# Tuning a nanobody against a VapC ribonuclease

The target is the ribonuclease VapC from Bdellovibrio sp., and the binder is a 119-residue nanobody. All structures and binding effects here are model predictions, so experiments could tell a different story.

Target sequence: MVVDSSVWIELLSGGPLQSRCQTAIQRQTLRVPTLVLFEVYRKLKGKISEDMAMEAVAALSRYEVLDLTREVAMLAGDFSLEYQLGMADAMVLAHARHLNDVLLTLDNDFRSLPGAVLISP

Starting nanobody: QVKLQESGGGLVQPGESLTLSCAVSVRSGSAKNMGWYRQAPGKQREMVASIVGNDYTNYLDSVKGRFTVSRDNTKNTVKLQMNSLKPEDTAIYYCNALVFSPFMLEIYWGQGTQVTVSS

The predicted pose of the binder on its target:
Amino acid sequence: MVVDSSVWIELLSGGPLQSRCQTAIQRQTLRVPTLVLFEVYRKLKGKISEDMAMEAVAALSRYEVLDLTREVAMLAGDFSLEYQLGMADAMVLAHARHLNDVLLTLDNDFRSLPGAVLISP
Amino acid sequence: QVKLQESGGGLVQPGESLTLSCAVSVRSGSAKNMGWYRQAPGKQREMVASIVGNDYTNYLDSVKGRFTVSRDNTKNTVKLQMNSLKPEDTAIYYCNALVFSPFMLEIYWGQGTQVTVSS
């Protein structure tokens, strides 16, 4: 399961969907793209503190961290055109598709896309 | 092993105040966020307030301005100050803590404390 930054941020910042995020990732093999580490670090540092952002990245780095490869980058380019996705969204979807895995997200932009699992209210 | 113990619930009149407290038995710094949920009869458990670090807080819209969450990191204690209580605040209140480290990411729950605001 590739976990989008929206899920990590909700869980780690104590948002209202925290409990649902925990349930969705429980007992799963989790994969974290480096782009997601960037987004989590930046968001938590800006909203909470550098210490929390550093601890979050350290905790998430225990999972399988995914680097952006040429193959995934090209697939992301295809998805950006096909699904009219921004660069970041297309890259996380491409990571999931490349591994024949699902993308777990809170982002409604993925609502109807193949291979995306949406957590919603 | 993480243990949470709530206290401070009770029966009060509308407009009165209560302070809930939760002691968390965890290594210092391991509980990254703590918070309060409530569950009224026949309803789903809902987030009331959460606090991350010392001062990053979230509140349910219906309690903003009335409830204040705070924590004492030296005692691993989270508190919920509940002012201007209304009958719709009647519920079992649960403390929670998210513990995350290189070794775990888990939410722990207390047993709950009853708050009843008479109508």

Residues are numbered sequentially along each chain, not by an antibody scheme.

The starting design sits across several target helices and the loop from G14 to L17. In CDR1, K32 forms a salt bridge with target E55, while N33 hydrogen-bonds to target Q18 and the backbone of L11 and L12. CDR2 holds the backbone of target S13 and G14 and leans on K47 and I48. CDR3 lays L98, F100 and L105 over a largely hydrophobic patch around target L11 and L12.

## 1. N33K/S101F

The N33K/S101F variant is predicted to lose much of its affinity. No reliable pose emerges, so there are no new contacts to read. Lysine replaces a CDR1 asparagine that bonded to target L11, L12 and Q18, and phenylalanine replaces a CDR3 serine that only grazed target A59. Either mutation could be responsible.

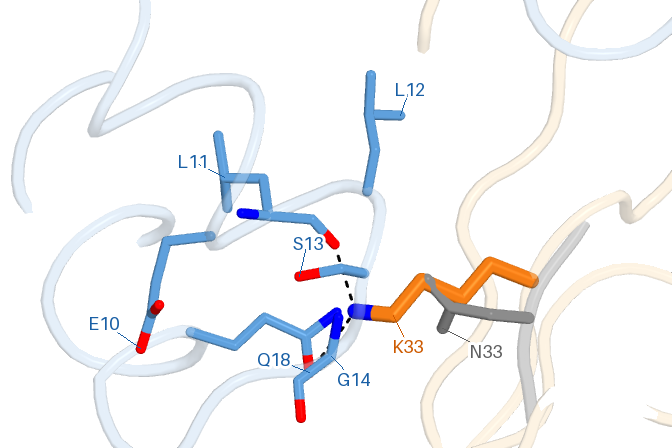
N33K near target L11, L12 and Q18, with the old side chain in gray, the new one in orange and target residues in blue. Each close-up shows one of several predicted models, with close polar atoms joined by dashes; the discussion ignores those that don't recur across predictions.

## 2. V52T

For V52T, predicted affinity is badly compromised. The CDR2 valine rested against target S13 and I48, and with threonine the binding mode is uncertain. The two side chains have nearly the same shape, which suggests that the spot tolerates a hydroxyl poorly in place of a methyl.

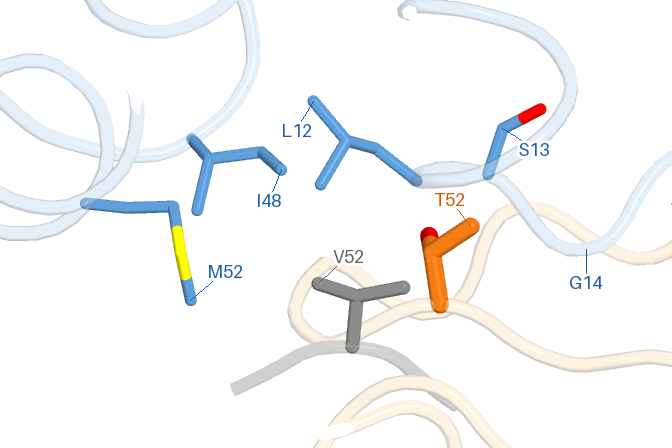
V52T with target S13, I48 and M52.

## 3. S50V

With S50V in CDR2, the binder's modelled affinity falls. Valine still touches target G14 but cannot make the serine's hydrogen bond to its backbone, a likely cause of the drop. Elsewhere, target Q18 trades binder N33 for framework Y37 as a bonding partner.

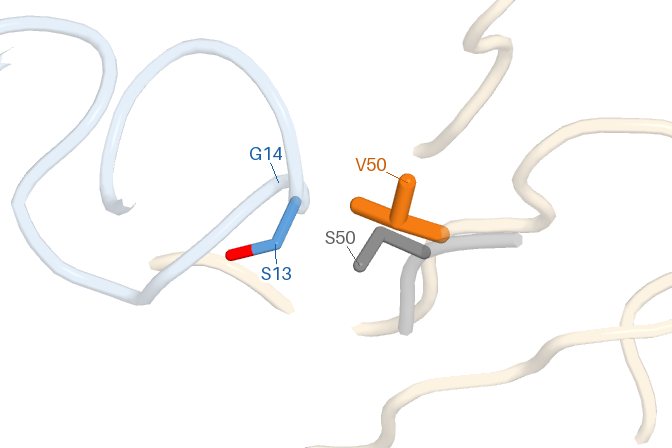
S50V beside target S13 and G14.

## 4. N33Q

Next is N33Q, and predicted affinity improves. Glutamine keeps the hydrogen bond to target Q18, gives up those to the L11 and L12 backbone, and settles against G14.

Its neighbors shift too. Binder Y37 gains bonds to target G15 and Q18, and binder S50 gains one to S13, while binder Y56 and N58 lose theirs. The benefit is hard to assign to any one contact. This variant becomes the running best.

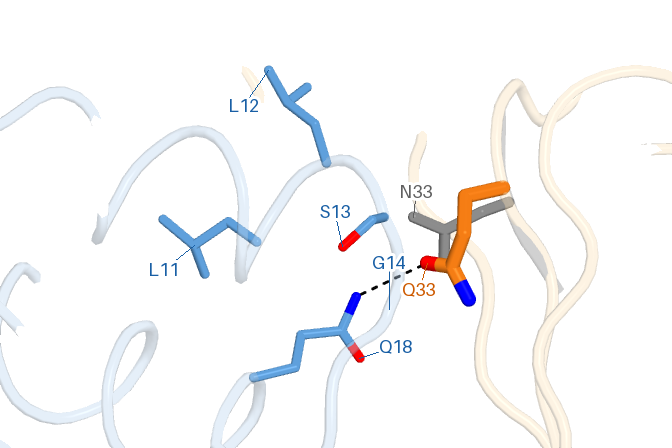
N33Q among target L11, L12, G14 and Q18.

## 5. P102S/L105I

The P102S/L105I variant gains predicted affinity. Both positions are in CDR3. Where leucine touched only target L12, isoleucine reaches W8, L12 and L60, so its branching appears to suit this hydrophobic patch. Serine merely brushes target R62, whereas proline made a backbone hydrogen bond to it.

The contacts point toward L105I, though this comparison cannot separate the two. Both are carried forward.

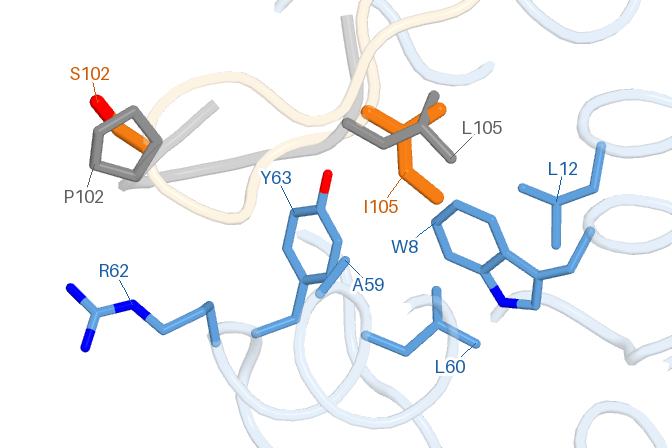
L105I and P102S with target W8, L12, L60 and R62.

## 6. Q33G

For Q33G, computed affinity is improved. Glycine gives up the glutamine's contacts with target G14 and Q18 and makes no lasting ones of its own. Binder K32 now lies against target E55, and binder Y37 moves from target G15 and Q18 to S19.

Removing the side chain may let the neighbors settle better, but size alone cannot explain this position, since glutamine beat the smaller asparagine. G33 joins the running best.

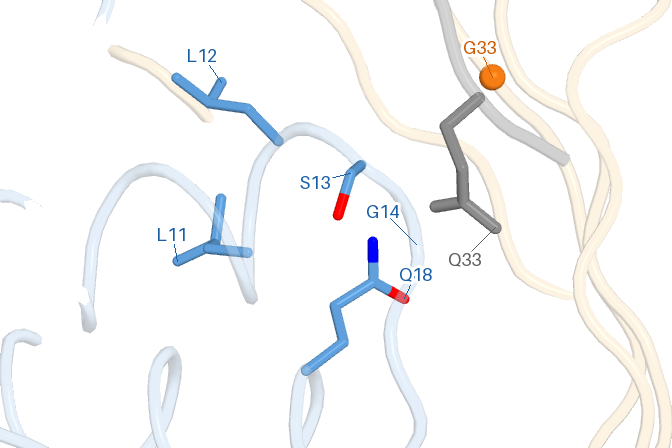
Q33G near target L12, G14 and Q18.

## 7. F100P

With F100P, the binder's predicted affinity falls steeply. The CDR3 phenylalanine spanned target L12, M52, E55, A56 and A59, while proline hardly reaches E55. Binder I105 also loses a backbone hydrogen bond that it makes to target Y63 in the running best. Proline probably both leaves a hydrophobic surface uncovered and changes the loop's shape.

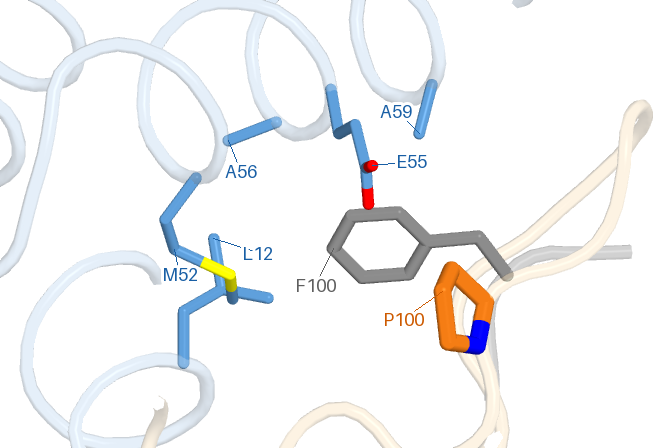
F100P with target L12, M52, E55, A56 and A59.

## 8. K32N/N96Y

Next comes K32N/N96Y, and modelled affinity worsens. N32 still touches target M52, but a neutral hydrogen bond replaces the salt bridge to E55. In CDR3, Y96 rests against target Q18 without the asparagine's hydrogen bond. Each mutation gives up a polar interaction that looks useful, so neither can be singled out.

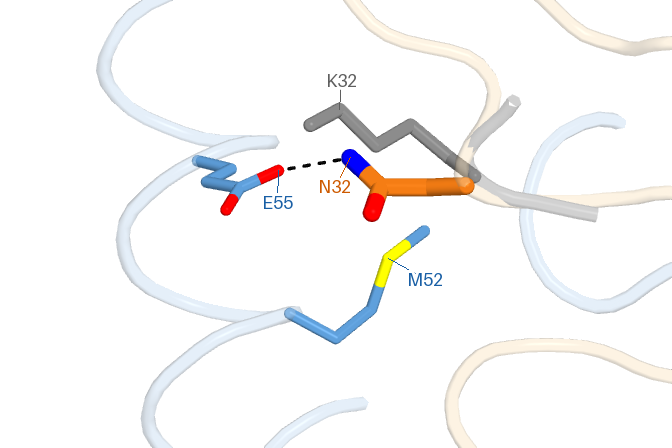
K32N beside target M52 and E55.

## 9. Y56K

The Y56K variant is expected to lose affinity. The CDR2 tyrosine covered target S13, K47 and I48 and hydrogen-bonded to K47. Lysine keeps only the I48 contact. It lacks the ring's broad face and brings a positive charge near the target's own lysine, both plausible reasons for the loss.

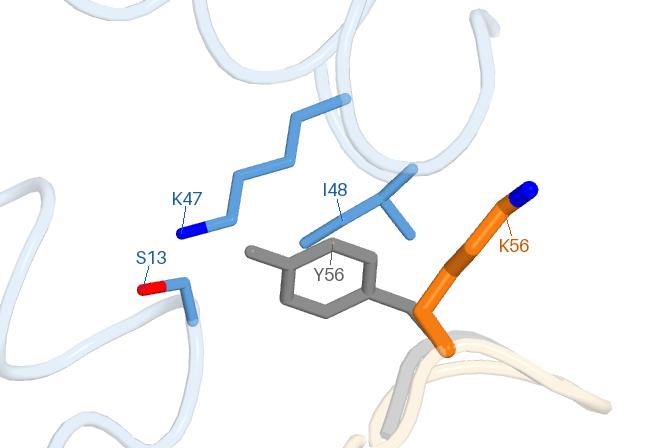
Y56K with target S13, K47 and I48.

## 10. K32H/I105L

For K32H/I105L, predicted affinity is compromised. Histidine touches target L12 and M52 and hydrogen-bonds to E55 and the L12 backbone, but the salt bridge is gone. Leucine keeps target L12 and the backbone bond to Y63 while losing W8, A59 and L60. That narrower reach echoes the earlier leucine here, though either mutation may contribute.

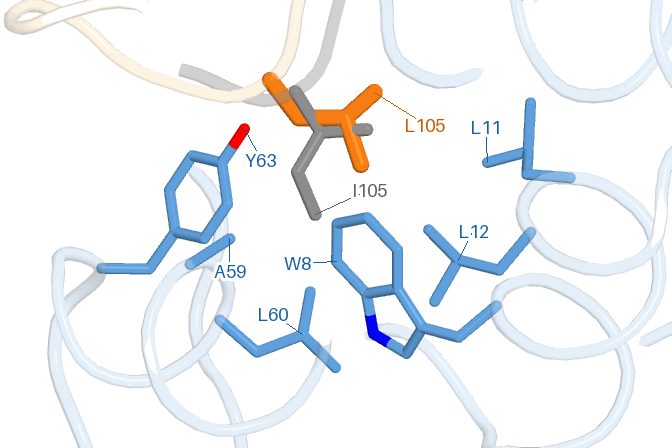
I105L with target W8, L12, A59, L60 and Y63.

## 11. V52M/I107N

With V52M/I107N, the binder's computed affinity falls. The new methionine lies along target L12, S13 and G14, leaving the valine's contacts with target I48 and M52. In CDR3, isoleucine touched target L11, Q18 and Q22 and made a backbone bond to Q22, whereas asparagine only rests against Q22.

Binder Y56 and N96 lose hydrogen bonds as well. Poorer hydrophobic contact at either mutated site could account for the result.

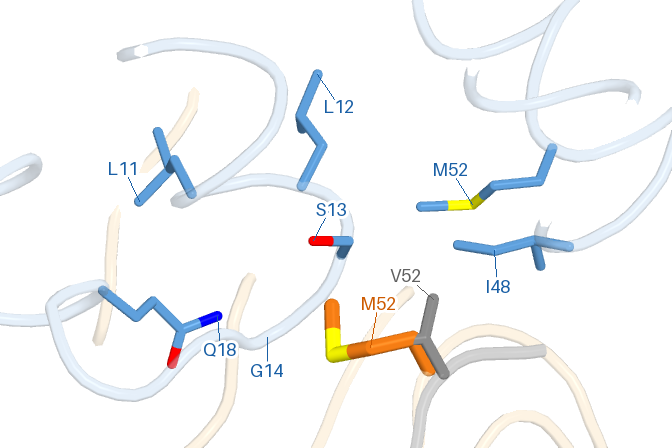
V52M near target L12, S13, G14, I48 and M52.

## 12. S102Q

Now comes S102Q, and predicted affinity is roughly maintained. In the running best, S102 hydrogen-bonds to target R62 through its backbone, and glutamine does the same. A backbone bond needs no particular side chain, which may explain the indifference. Binder M104 picks up target Y63 to no clear benefit, and serine stays.

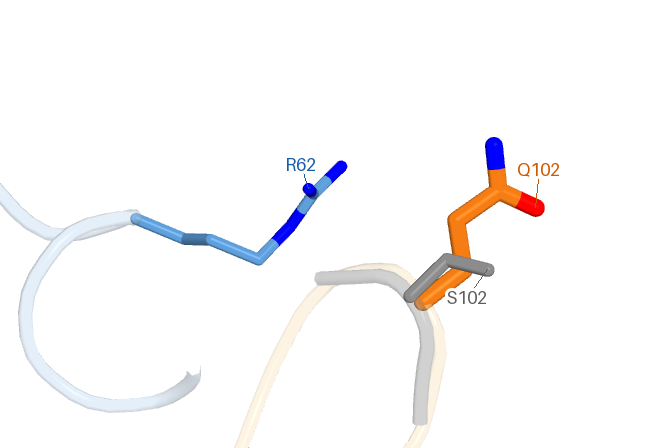
S102Q beside target R62.

## 13. S102P

The S102P variant keeps about the same modelled affinity. Proline, the original residue, also preserves the backbone bond to target R62. Since undoing P102S changes so little, the gain in variant 5 most likely came from L105I. The running best keeps its serine.

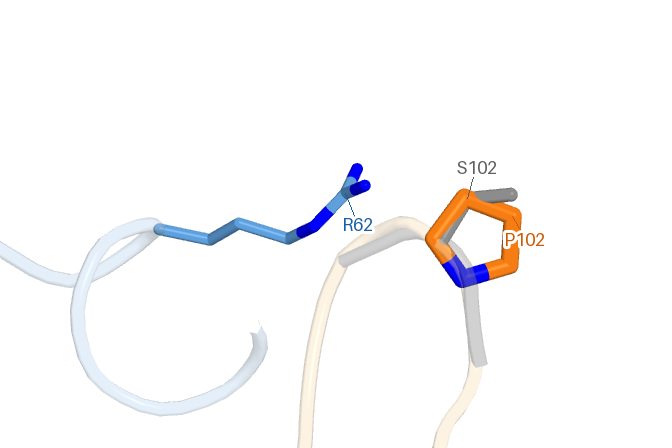
S102P beside target R62.

## 14. S50M

For S50M, expected affinity is reduced. Like valine before it, methionine touches target G14 but cannot hydrogen-bond to its backbone. Binder Y56 also loses its contact with target S13 and its bond to K47. Two differently shaped nonpolar residues now suggest that the small serine and its hydroxyl suit this loop.

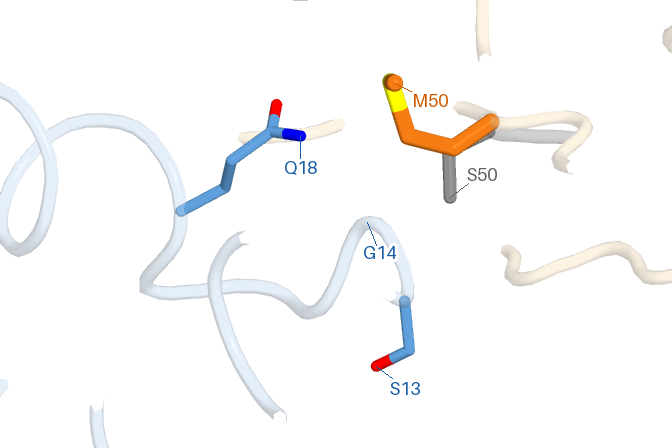
S50M near target S13, G14 and Q18.

## 15. I105T

With I105T, the binder's predicted affinity drops sharply. Isoleucine sat against target W8, L12, A59 and L60, with a backbone bond to Y63. Threonine only skims L11, L12, A59 and Y63. It shares isoleucine's branching but is shorter and polar, so the patch seems to need hydrophobic bulk as well as shape.

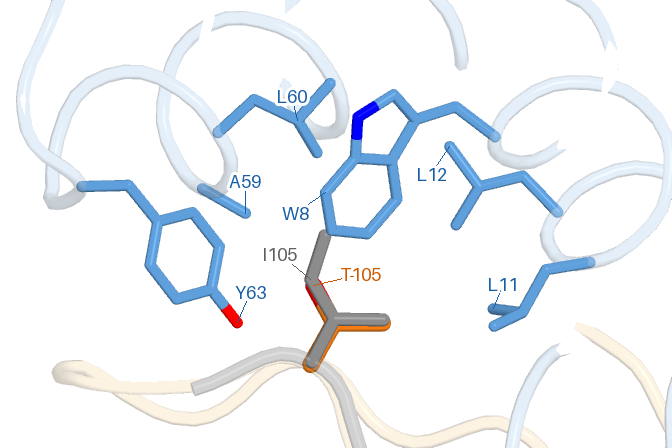
I105T with target W8, L11, L12, A59, L60 and Y63.

## 16. K32T

Next is K32T, and computed affinity worsens greatly. Threonine keeps the contact with target M52 but loses E55 altogether. This mutation stands alone, making it the clearest evidence for the lysine. Asparagine and histidine still hydrogen-bonded to E55, which may be why their variants suffered less, though both carried a second mutation.

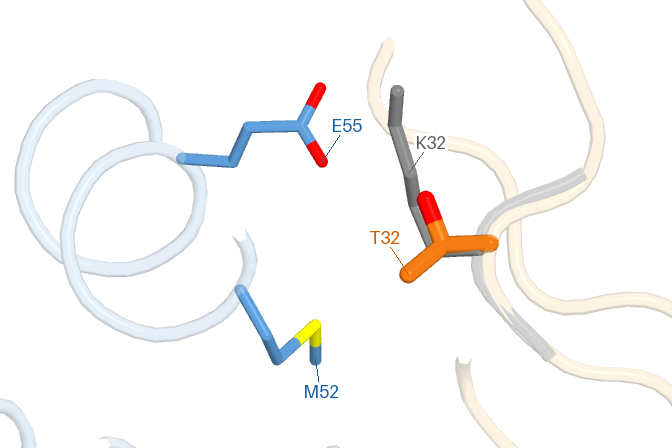
K32T beside target M52 and E55.

## What this target wants

The best design overall is variant 6, which carries N33G/P102S/L105I. Its predicted affinity is far better than the starting design's, and its interface is modelled with confidence.

Final nanobody: QVKLQESGGGLVQPGESLTLSCAVSVRSGSAKGMGWYRQAPGKQREMVASIVGNDYTNYLDSVKGRFTVSRDNTKNTVKLQMNSLKPEDTAIYYCNALVFSSFMIEIYWGQGTQVTVSS

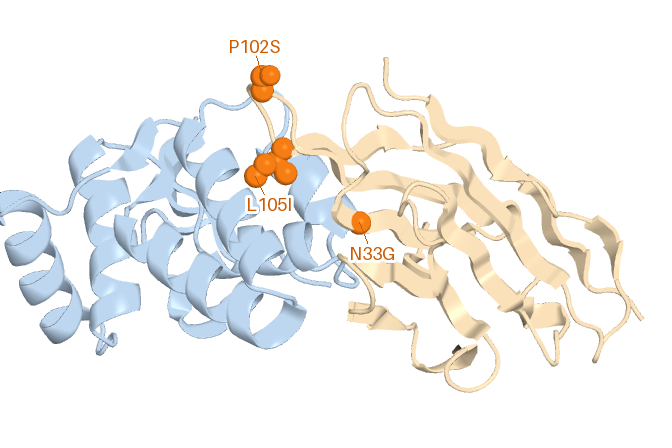
The whole final complex, with the target in pale blue, the binder in pale orange and the side chains that differ from the start as orange spheres.

The predictions favor a hydrophobic CDR3, with binder F100 over target L12, M52, A56 and A59, and binder I105 reaching W8 and L60. Beside this core, they favor the long, positive K32 paired with target E55. In CDR2, they prefer a small hydrogen-bonding S50 at the target G14 backbone, a compact nonpolar V52 against I48, and an aromatic Y56 beside K47.

Glycine does best of the residues tried at binder position 33, while 102 accepts serine, glutamine or proline. Binder N96 and I107, near target Q18 and Q22, look worth keeping, although each was changed only alongside another mutation.

The predictions argue against threonine at binder positions 32, 52 and 105, proline at 100, nonpolar replacements at 50, and lysine at 56.